# Fitting a minibinder to a MarR family regulator

The binding site on this MarR family transcriptional regulator from Actinomycetes mixes nonpolar side chains with arginines and glutamates, mostly on helices. A binder must cover the oily surfaces while accommodating the charges beside them. Ours has 63 residues and three helices.

Target sequence: MVRRLTPQHQLTLTQGSVLGELVRNGPRRMSVLAELEGVRQPSMTDLVRRLTRLGLVTRRMDPEDRRAVLIEATEAGRRYIEELVLAREEFLRERLSAMGPAERAAIEAALPALRQLVDPAERAKWEES

Starting binder: MTEEQKKALRGLVLLVMIMTDDPEVKKAALSFILVESGLVKKKEVNPSYYRHGKRLLERLINQ

The two are predicted to dock like this:
Amino acid sequence: MVRRLTPQHQLTLTQGSVLGELVRNGPRRMSVLAELEGVRQPSMTDLVRRLTRLGLVTRRMDPEDRRAVLIEATEAGRRYIEELVLAREEFLRERLSAMGPAERAAIEAALPALRQLVDPAERAKWEES
Amino acid sequence: MTEEQKKALRGLVLLVMIMTDDPEVKKAALSFILVESGLVKKKEVNPSYYRHGKRLLERLINQ
């Protein structure tokens, strides 16, 4: 069983979302992160400072625009997200294996509906059912 | 809702209950599910929870 691994504190939902975005999609400008999270830029600036203090992100100059600053995940930030994903998968797997057959089957049968709800191209199937 | 939809929603709620023990994550996932299943209007939920719930569940299904 993988133990919960955090540097010093557990990240908030928004902190984890920002770090995950940077790990998955690479460096981003502060304004882009603020827009993606639906917050004002001063709030995102404060959030990025906190992630920087934790060693999970860093700032660097945009090579295509030397006046622009990009926020980027550090190697520690990448490890944090990777370990979080693995721990989440292990947590889910353990809970699924401890469930009875009826509950497990109910979850498995619901997965197509989840795809219908999350994917706009599939949404019509939910409404037709 | 149809009986098929009700069965699917019960399974999705169960999934949310077991995927995490964090109540904020549960609220986010449920906010998205309730809105997209048609049980509540989008304006009736916290927009931050809805956005995070969408991202959480998209990642879950697309892994």
């Amino acid at each position: 069983m993988v133990r919960r691994l955090t540097p010093q504190h557990q990240l908030t939902l928004t902190q984890g979302s920002v770090l995950g975005e940077l790990v998955r999609n690479g460096p981003r400008r502060m304004s882009v992160l603020a827009e993606l999270e639906g917050v004002r830029q001063p709030s995102m600036t404060d959030l990025v400072r906190r992630l920087t203090r934790l060693g999970l992100v860093t700032r660097r100059m945009d090579p295509e625009d030397r006046r622009a600053v990009l926020i980027e995940a550090t190697e520690a930030g990448r490890r944090y997200i990777e370990e979080l994903v693995l721990a989440r998968e292990e947590f889910l797997r353990e809970r699924l294996s401890a469930m009875g057959p009826a509950e497990r089957a109910a979850i498995e049968a619901a997965l197509p509906a989840l795809r219908q709800l999350v994917d706009p191209a599939e949404r019509a199937k939910w409404e037709e059912s | 809702m149809t009986e098929e939809q009700k069965k699917a929603l019960r399974g999705l709620v169960l999934l949310v209950m077991i995927m995490t023990d964090d109540p904020e994550v549960k609220k986010a996932a449920l906010s998205f599910i309730l809105v997209e299943s048609g049980l509540v209007k989008k304006k009736e939920v916290n927009p931050s929870y809805y956005r995070h719930g969408k991202r959480l569940l998209e990642r879950l299904i697309n892994q």

All structures and outcomes here are computed, and none has been tested by experiment. Each design adds mutations to the baseline, the best binder so far.

## Design 1: A8I, E36A, S37T

The binder's Ala8 grazes target Ala110, Ala113 and Trp126. Its Glu36 packs against target Leu117 and makes a salt bridge and backbone hydrogen bond with Arg123, while its Ser37 packs and hydrogen-bonds with target Trp126.

The modelled interface deteriorates sharply, leaving no reliable pose. Branched side chains might crowd the tryptophan, but the mutations cannot be judged separately here.

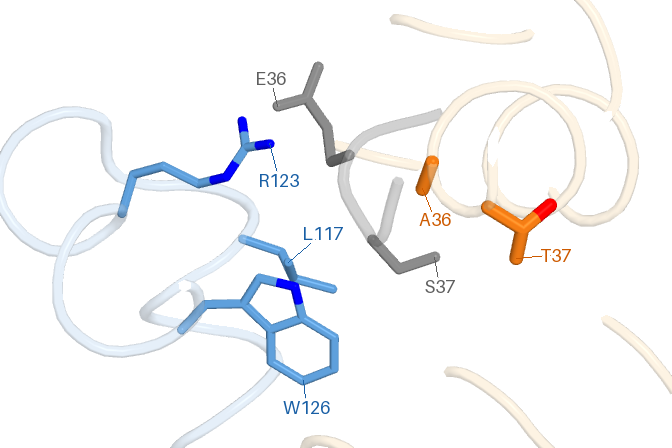
E36A and S37T overlaid on the baseline pose near target Leu117, Arg123 and Trp126, with old side chains gray, new ones orange and target residues blue. The close-ups each come from a single predicted structure, whose polar contacts are dashed; the text counts only contacts that most of the models share.

## Design 2: L15F, E58K

Leu15, in the binder's first helix, rests on target Ile107. Glu58, in its third, rests on target Val118.

The pair underperforms badly in silico, with no credible placement. Either the bulkier ring or the charge reversal could be responsible.

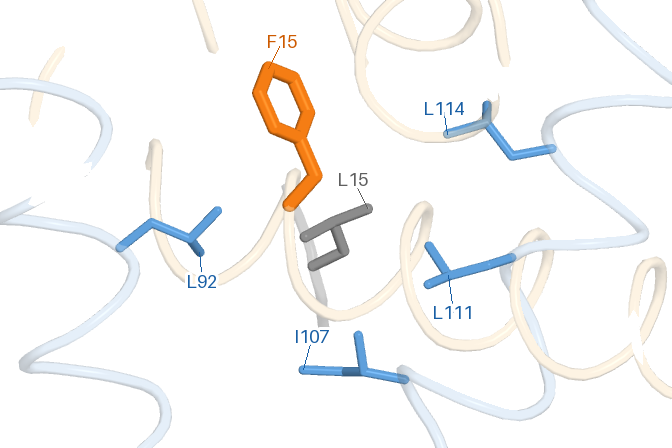
L15F overlaid on the baseline pose among target Leu92, Ile107, Leu111 and Leu114.

## Design 3: M19D, F32Y, Q63W

The binder's Phe32 covers target Leu117 and Val118. Its Met19 only brushes target Arg88, Phe91 and Leu92, and its terminal Gln63 brushes target Arg88 and Glu89.

These mutations are predicted to destabilize the complex severely, and its geometry becomes uncertain. A carboxylate and a hydroxyl near nonpolar surfaces may be costly to strip of water.

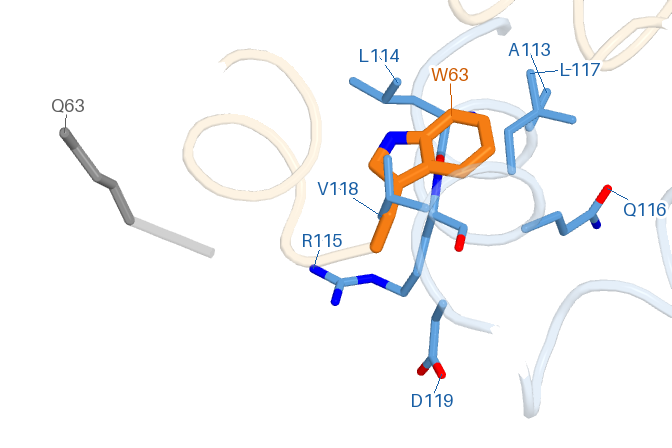
Q63W overlaid on the baseline pose beside target residues Ala113 to Asp119.

## Design 4: L15S

This mutation puts a small polar residue in place of the binder leucine that meets target Ile107.

The modelled interface deteriorates drastically, and no dependable pose remains. Serine probably leaves a hydrophobic gap. Together with design 2, this suggests a need for leucine's size and shape, although phenylalanine is not tested alone.

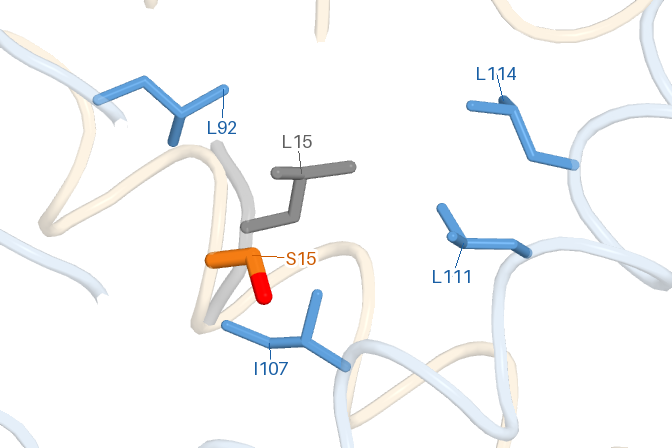
L15S overlaid on the baseline pose among target Leu92, Ile107, Leu111 and Leu114.

## Design 5: E36M, R55L, I61D

Binder Glu36 pairs with target Arg123. Binder Arg55 forms a salt bridge with target Glu37 and hydrogen bonds to Ser17 and the Leu36 backbone. Binder Ile61 lies against target Leu111, Leu114 and Arg115.

In silico, the design underperforms by a wide margin and cannot be placed with confidence. Aspartate among leucines is a plausible culprit, though two salt-bridging side chains also disappear.

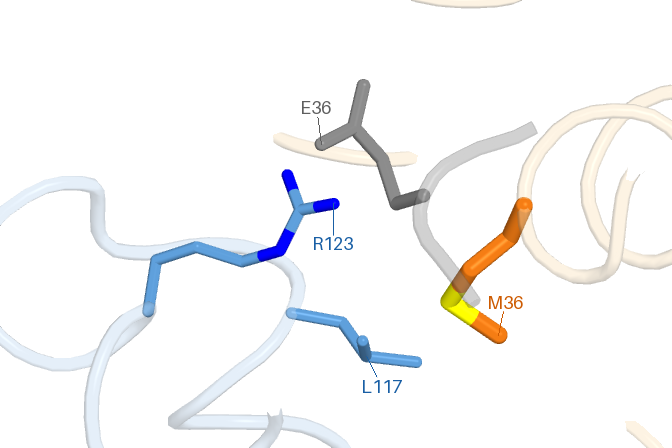
E36M overlaid on the baseline pose near target Leu117 and Arg123.

## Design 6: E4K, A8G, L9I

In the binder's first helix, Glu4 has no lasting partner, Ala8 skims target Trp126 and nearby alanines, and Leu9 packs on that tryptophan.

A large destabilization is predicted, with no trustworthy pose. Glycine may loosen the helix, and isoleucine may fit the ring less well.

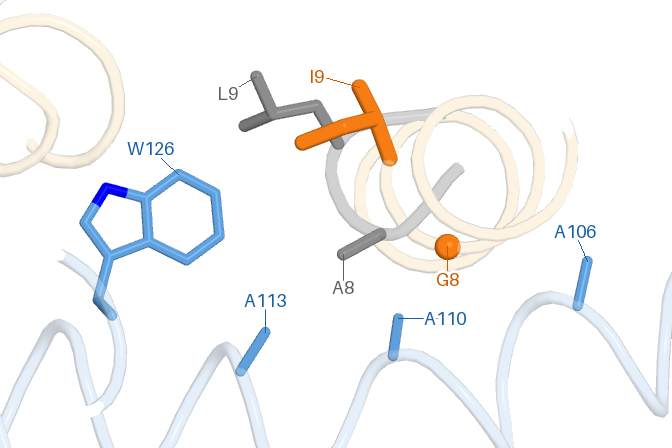
L9I and A8G overlaid on the baseline pose near target Ala110, Ala113 and Trp126.

## Design 7: A8E, R51K

Binder Ala8 faces target Ala110, Ala113 and Trp126, while binder Arg51 hydrogen-bonds to the backbone of target Glu37.

The modelled interface deteriorates greatly and loses its defined arrangement. Glutamate may suit the nonpolar patch poorly, or the shorter lysine may miss the backbone.

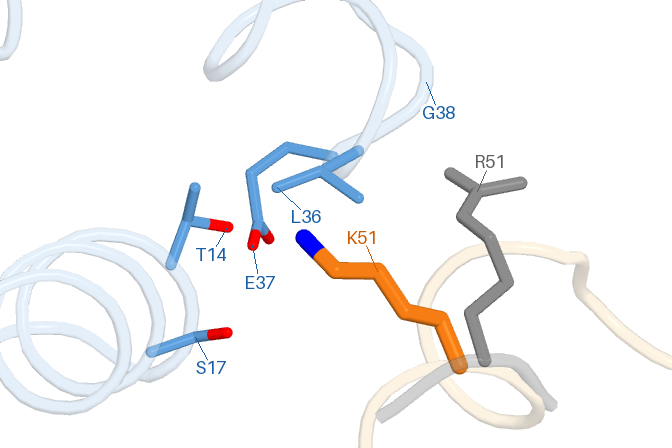
R51K overlaid on the baseline pose near target Leu36, Glu37 and Gly38.

## Design 8: L57V

Leu57, in the binder's third helix, packs against target Leu114.

Valine underperforms heavily in silico, yielding no convincing pose. It is shorter and less favorable in helices, so lost reach or a weakened helix could explain the result.

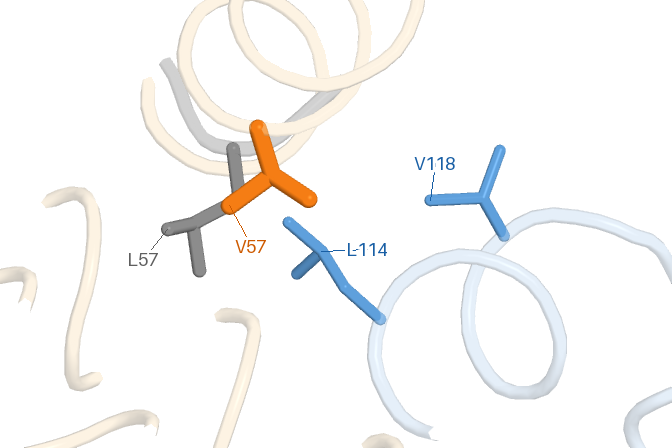
L57V beside target Leu114 and Val118.

## Design 9: E4Q, E58R, L60V

Binder Glu4 makes no steady contact, binder Glu58 meets target Val118, and binder Leu60 lightly touches target Leu92 and Leu114.

The combination is predicted to destabilize the complex strongly, leaving the binder's position unresolved. As in design 2, position 58 turns positive, which is suggestive but confounded by the other mutations.

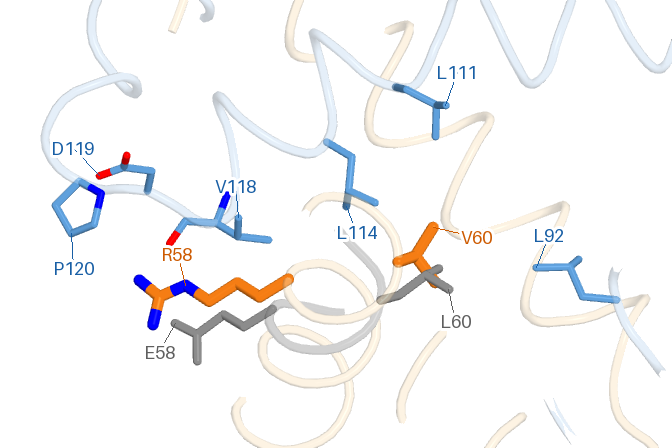
E58R and L60V overlaid on the baseline pose near target Leu92, Leu114 and Val118.

## Design 10: L14V

The binder's Leu14 spans target Met99, Glu103 and Ile107.

The modelled interface deteriorates, though less drastically than in earlier designs. Val14 reaches only Ile107, presumably because it is shorter. Elsewhere, binder Ile18 loses target Arg95 and binder Ile61 loses target Leu111.

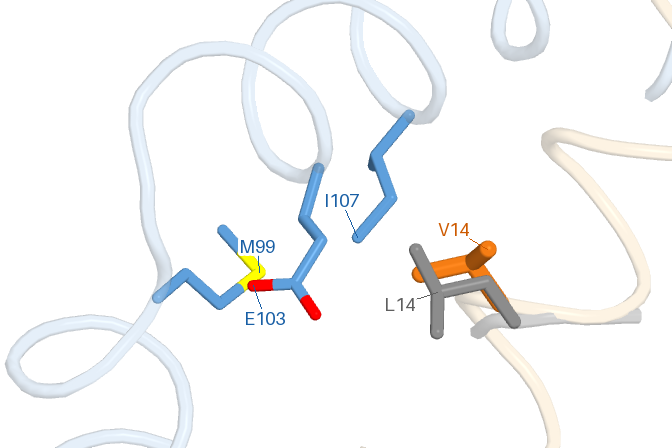
L14V beside target Met99, Glu103 and Ile107.

## Design 11: E36A

Alanine replaces the second-helix glutamate that packs on target Leu117 and bonds with target Arg123.

This design outperforms the baseline in silico and replaces it. Ala36 keeps the Leu117 contact but loses the salt bridge and backbone hydrogen bond, so the contacts do not explain the gain. Alanine may steady the helix or avoid the cost of desolvating a charge. Evidently E36A alone does not account for design 1.

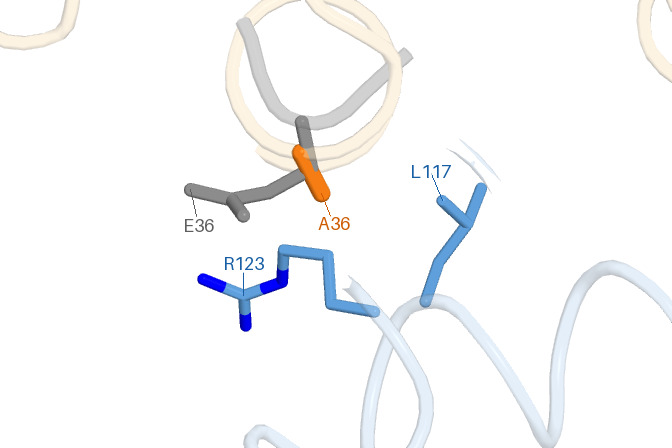
E36A beside target Leu117 and Arg123.

## Design 12: L14K, A36Q, R51H

Binder Leu14 covers target Met99, Glu103 and Ile107, and binder Ala36 meets target Leu117. Binder Arg51 now only skims target Leu36, Glu37 and Gly38.

Severe destabilization is predicted, and no reliable pose emerges. Lysine brings charge to a largely nonpolar contact and glutamine undoes the alanine gain, but neither effect is isolated.

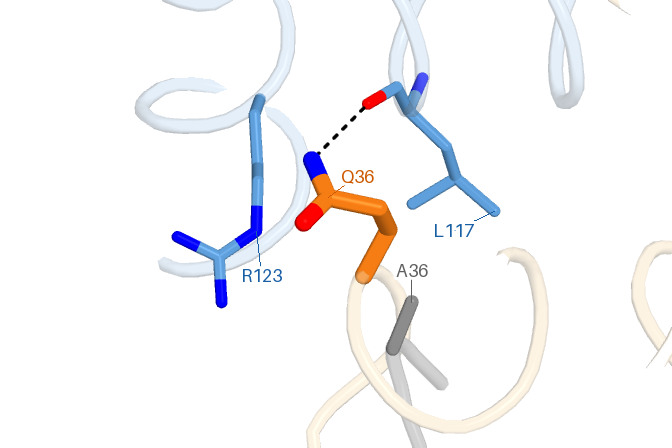
A36Q beside target Leu117 and Arg123.

## Design 13: Q5K, I18A, R59N

Binder Gln5 packs on target Trp126 and hydrogen-bonds to its backbone. Binder Ile18 contacts target Leu92, Arg95, Leu96, Met99 and Ile107. Binder Arg59 sits against the like-charged target Arg24.

The modelled interface improves, and all three mutations join the baseline. Lys5 packs and hydrogen-bonds with both Trp126 and target Ser129, while Asn59 hydrogen-bonds to Arg24. Ala18 keeps only glancing contacts, binder Thr2 leaves Ser129, and binder Ile61 leaves target Leu111. Added bonding and reduced repulsion may outweigh the lost packing, but no single mutation can be credited.

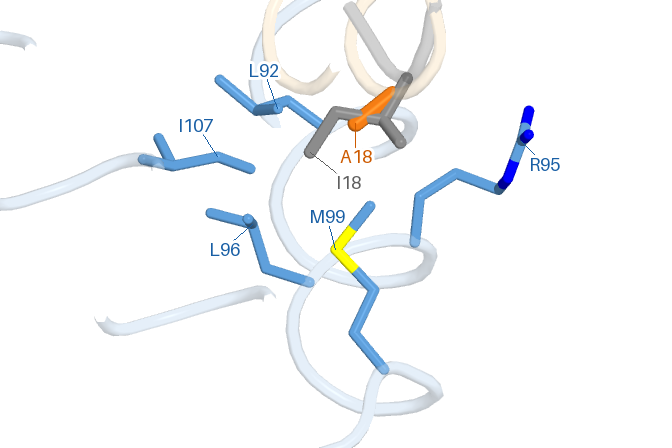
I18A beside target Leu92, Arg95, Leu96, Met99 and Ile107.

## Design 14: R51E, L57Q, I61L

In this baseline, binder Arg51 packs on target Glu37 and bonds to its backbone. Binder Leu57 and Ile61 share target Leu114, with Ile61 also touching Arg115.

The design falls far short of the baseline in silico and has no credible pose. Glu51 could repel Glu37, while Gln57 makes a hydrophobic contact polar.

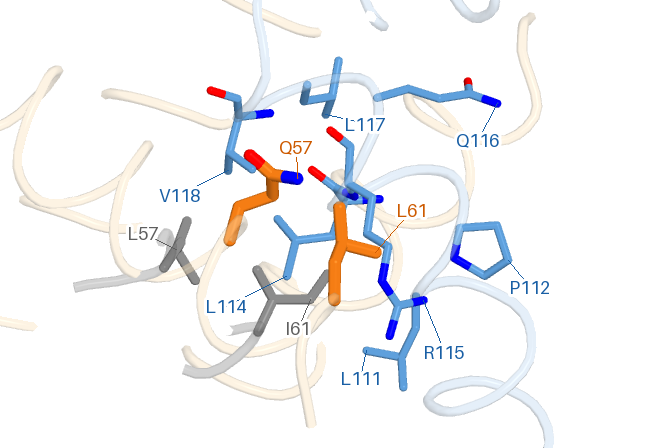
I61L and L57Q overlaid on the baseline pose near target Leu111, Leu114, Arg115 and Val118.

## Design 15: D22Y, L56G

The binder's loop residue Asp22 has no regular target partner, and its Leu56 just grazes target Arg88.

The modelled interface deteriorates steeply, with no dependable placement. Such sparse contacts cannot explain this, but glycine within the third helix may disturb the binder's fold.

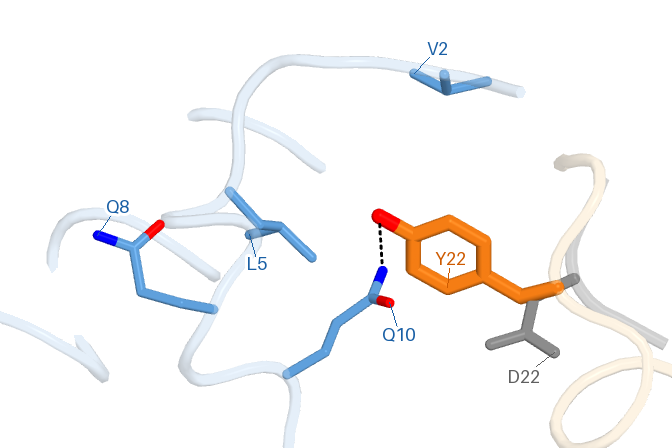
D22Y with target Val2, Leu5, Gln8 and Gln10.

## Design 16: A8I

Isoleucine replaces the binder alanine that lightly touches target Ala110, Ala113 and Trp126.

Performance in silico is essentially unchanged, so the baseline stays. Ile8 packs against all three, showing that there is room, yet the added contact brings no clear benefit. This also casts suspicion on S37T in design 1, although the background differs.

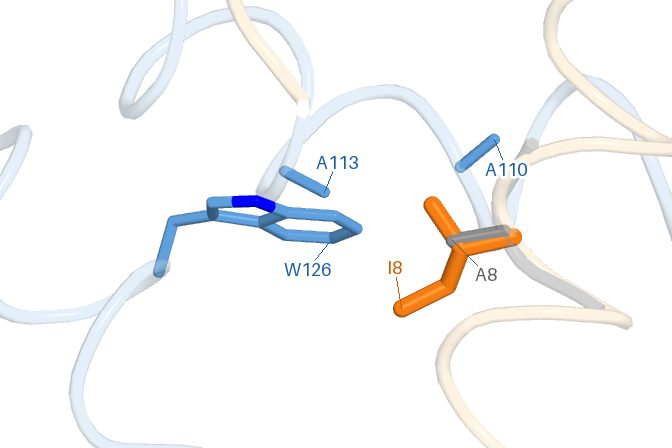
A8I beside target Ala110, Ala113 and Trp126.

## Design 17: A8I, R55K

Binder Ala8 again starts from glancing contacts with target Ala110, Ala113 and Trp126. Binder Arg55 by now only brushes target Ser17.

The pair is predicted to stabilize the complex, and both mutations are kept. Ile8 packs as in design 16, Lys55 skims target Arg24, and binder Ser37 loses contact with target Leu117. Comparison with design 16 points to R55K, at least alongside Ile8, but the contacts offer no clear reason.

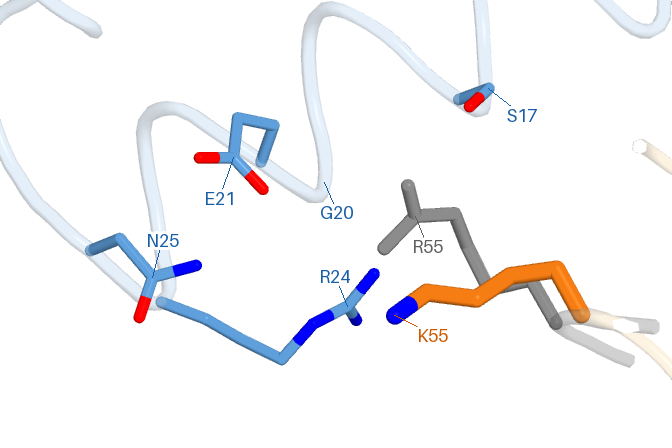
R55K near target Ser17, Glu21 and Arg24.

## What the target asks of a binder

Design 17 is the best overall, carrying Q5K, A8I, I18A, E36A, R55K and R59N. It far outperforms the starting binder in silico, and its interface is predicted with confidence.

Final binder: MTEEKKKILRGLVLLVMAMTDDPEVKKAALSFILVASGLVKKKEVNPSYYRHGKKLLENLINQ

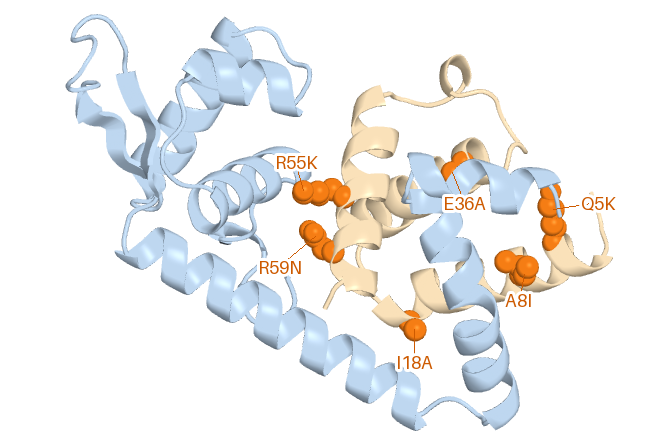
The final complex, with the target pale blue, the binder pale orange and side chains that differ from the start as orange spheres.

The predictions favor nonpolar coverage of the target from Ile107 to Val118. Binder Leu14 and Leu15 meet Ile107, binder Leu12, Leu57 and Ile61 meet Leu114, and binder Phe32 covers Leu117 and Val118. The evidence for full-length leucines is clearest at 14, 15 and 57, where single mutations to smaller residues underperform.

Target Trp126 is surrounded by binder Lys5, Ile8, Leu9 and Ser37, which combine packing with backbone hydrogen bonds. At target Glu37, binder Arg51 and His52 supply hydrogen bonds. Alanine is favored over glutamate at binder position 36, and lysine over arginine at 55 when Ile8 is present.

More tentatively, the combined mutations favor a neutral polar residue at binder position 59 and tolerate alanine at 18. They argue against charge on the hydrophobic face, a positive residue at 58, and glycine within the binder's helices.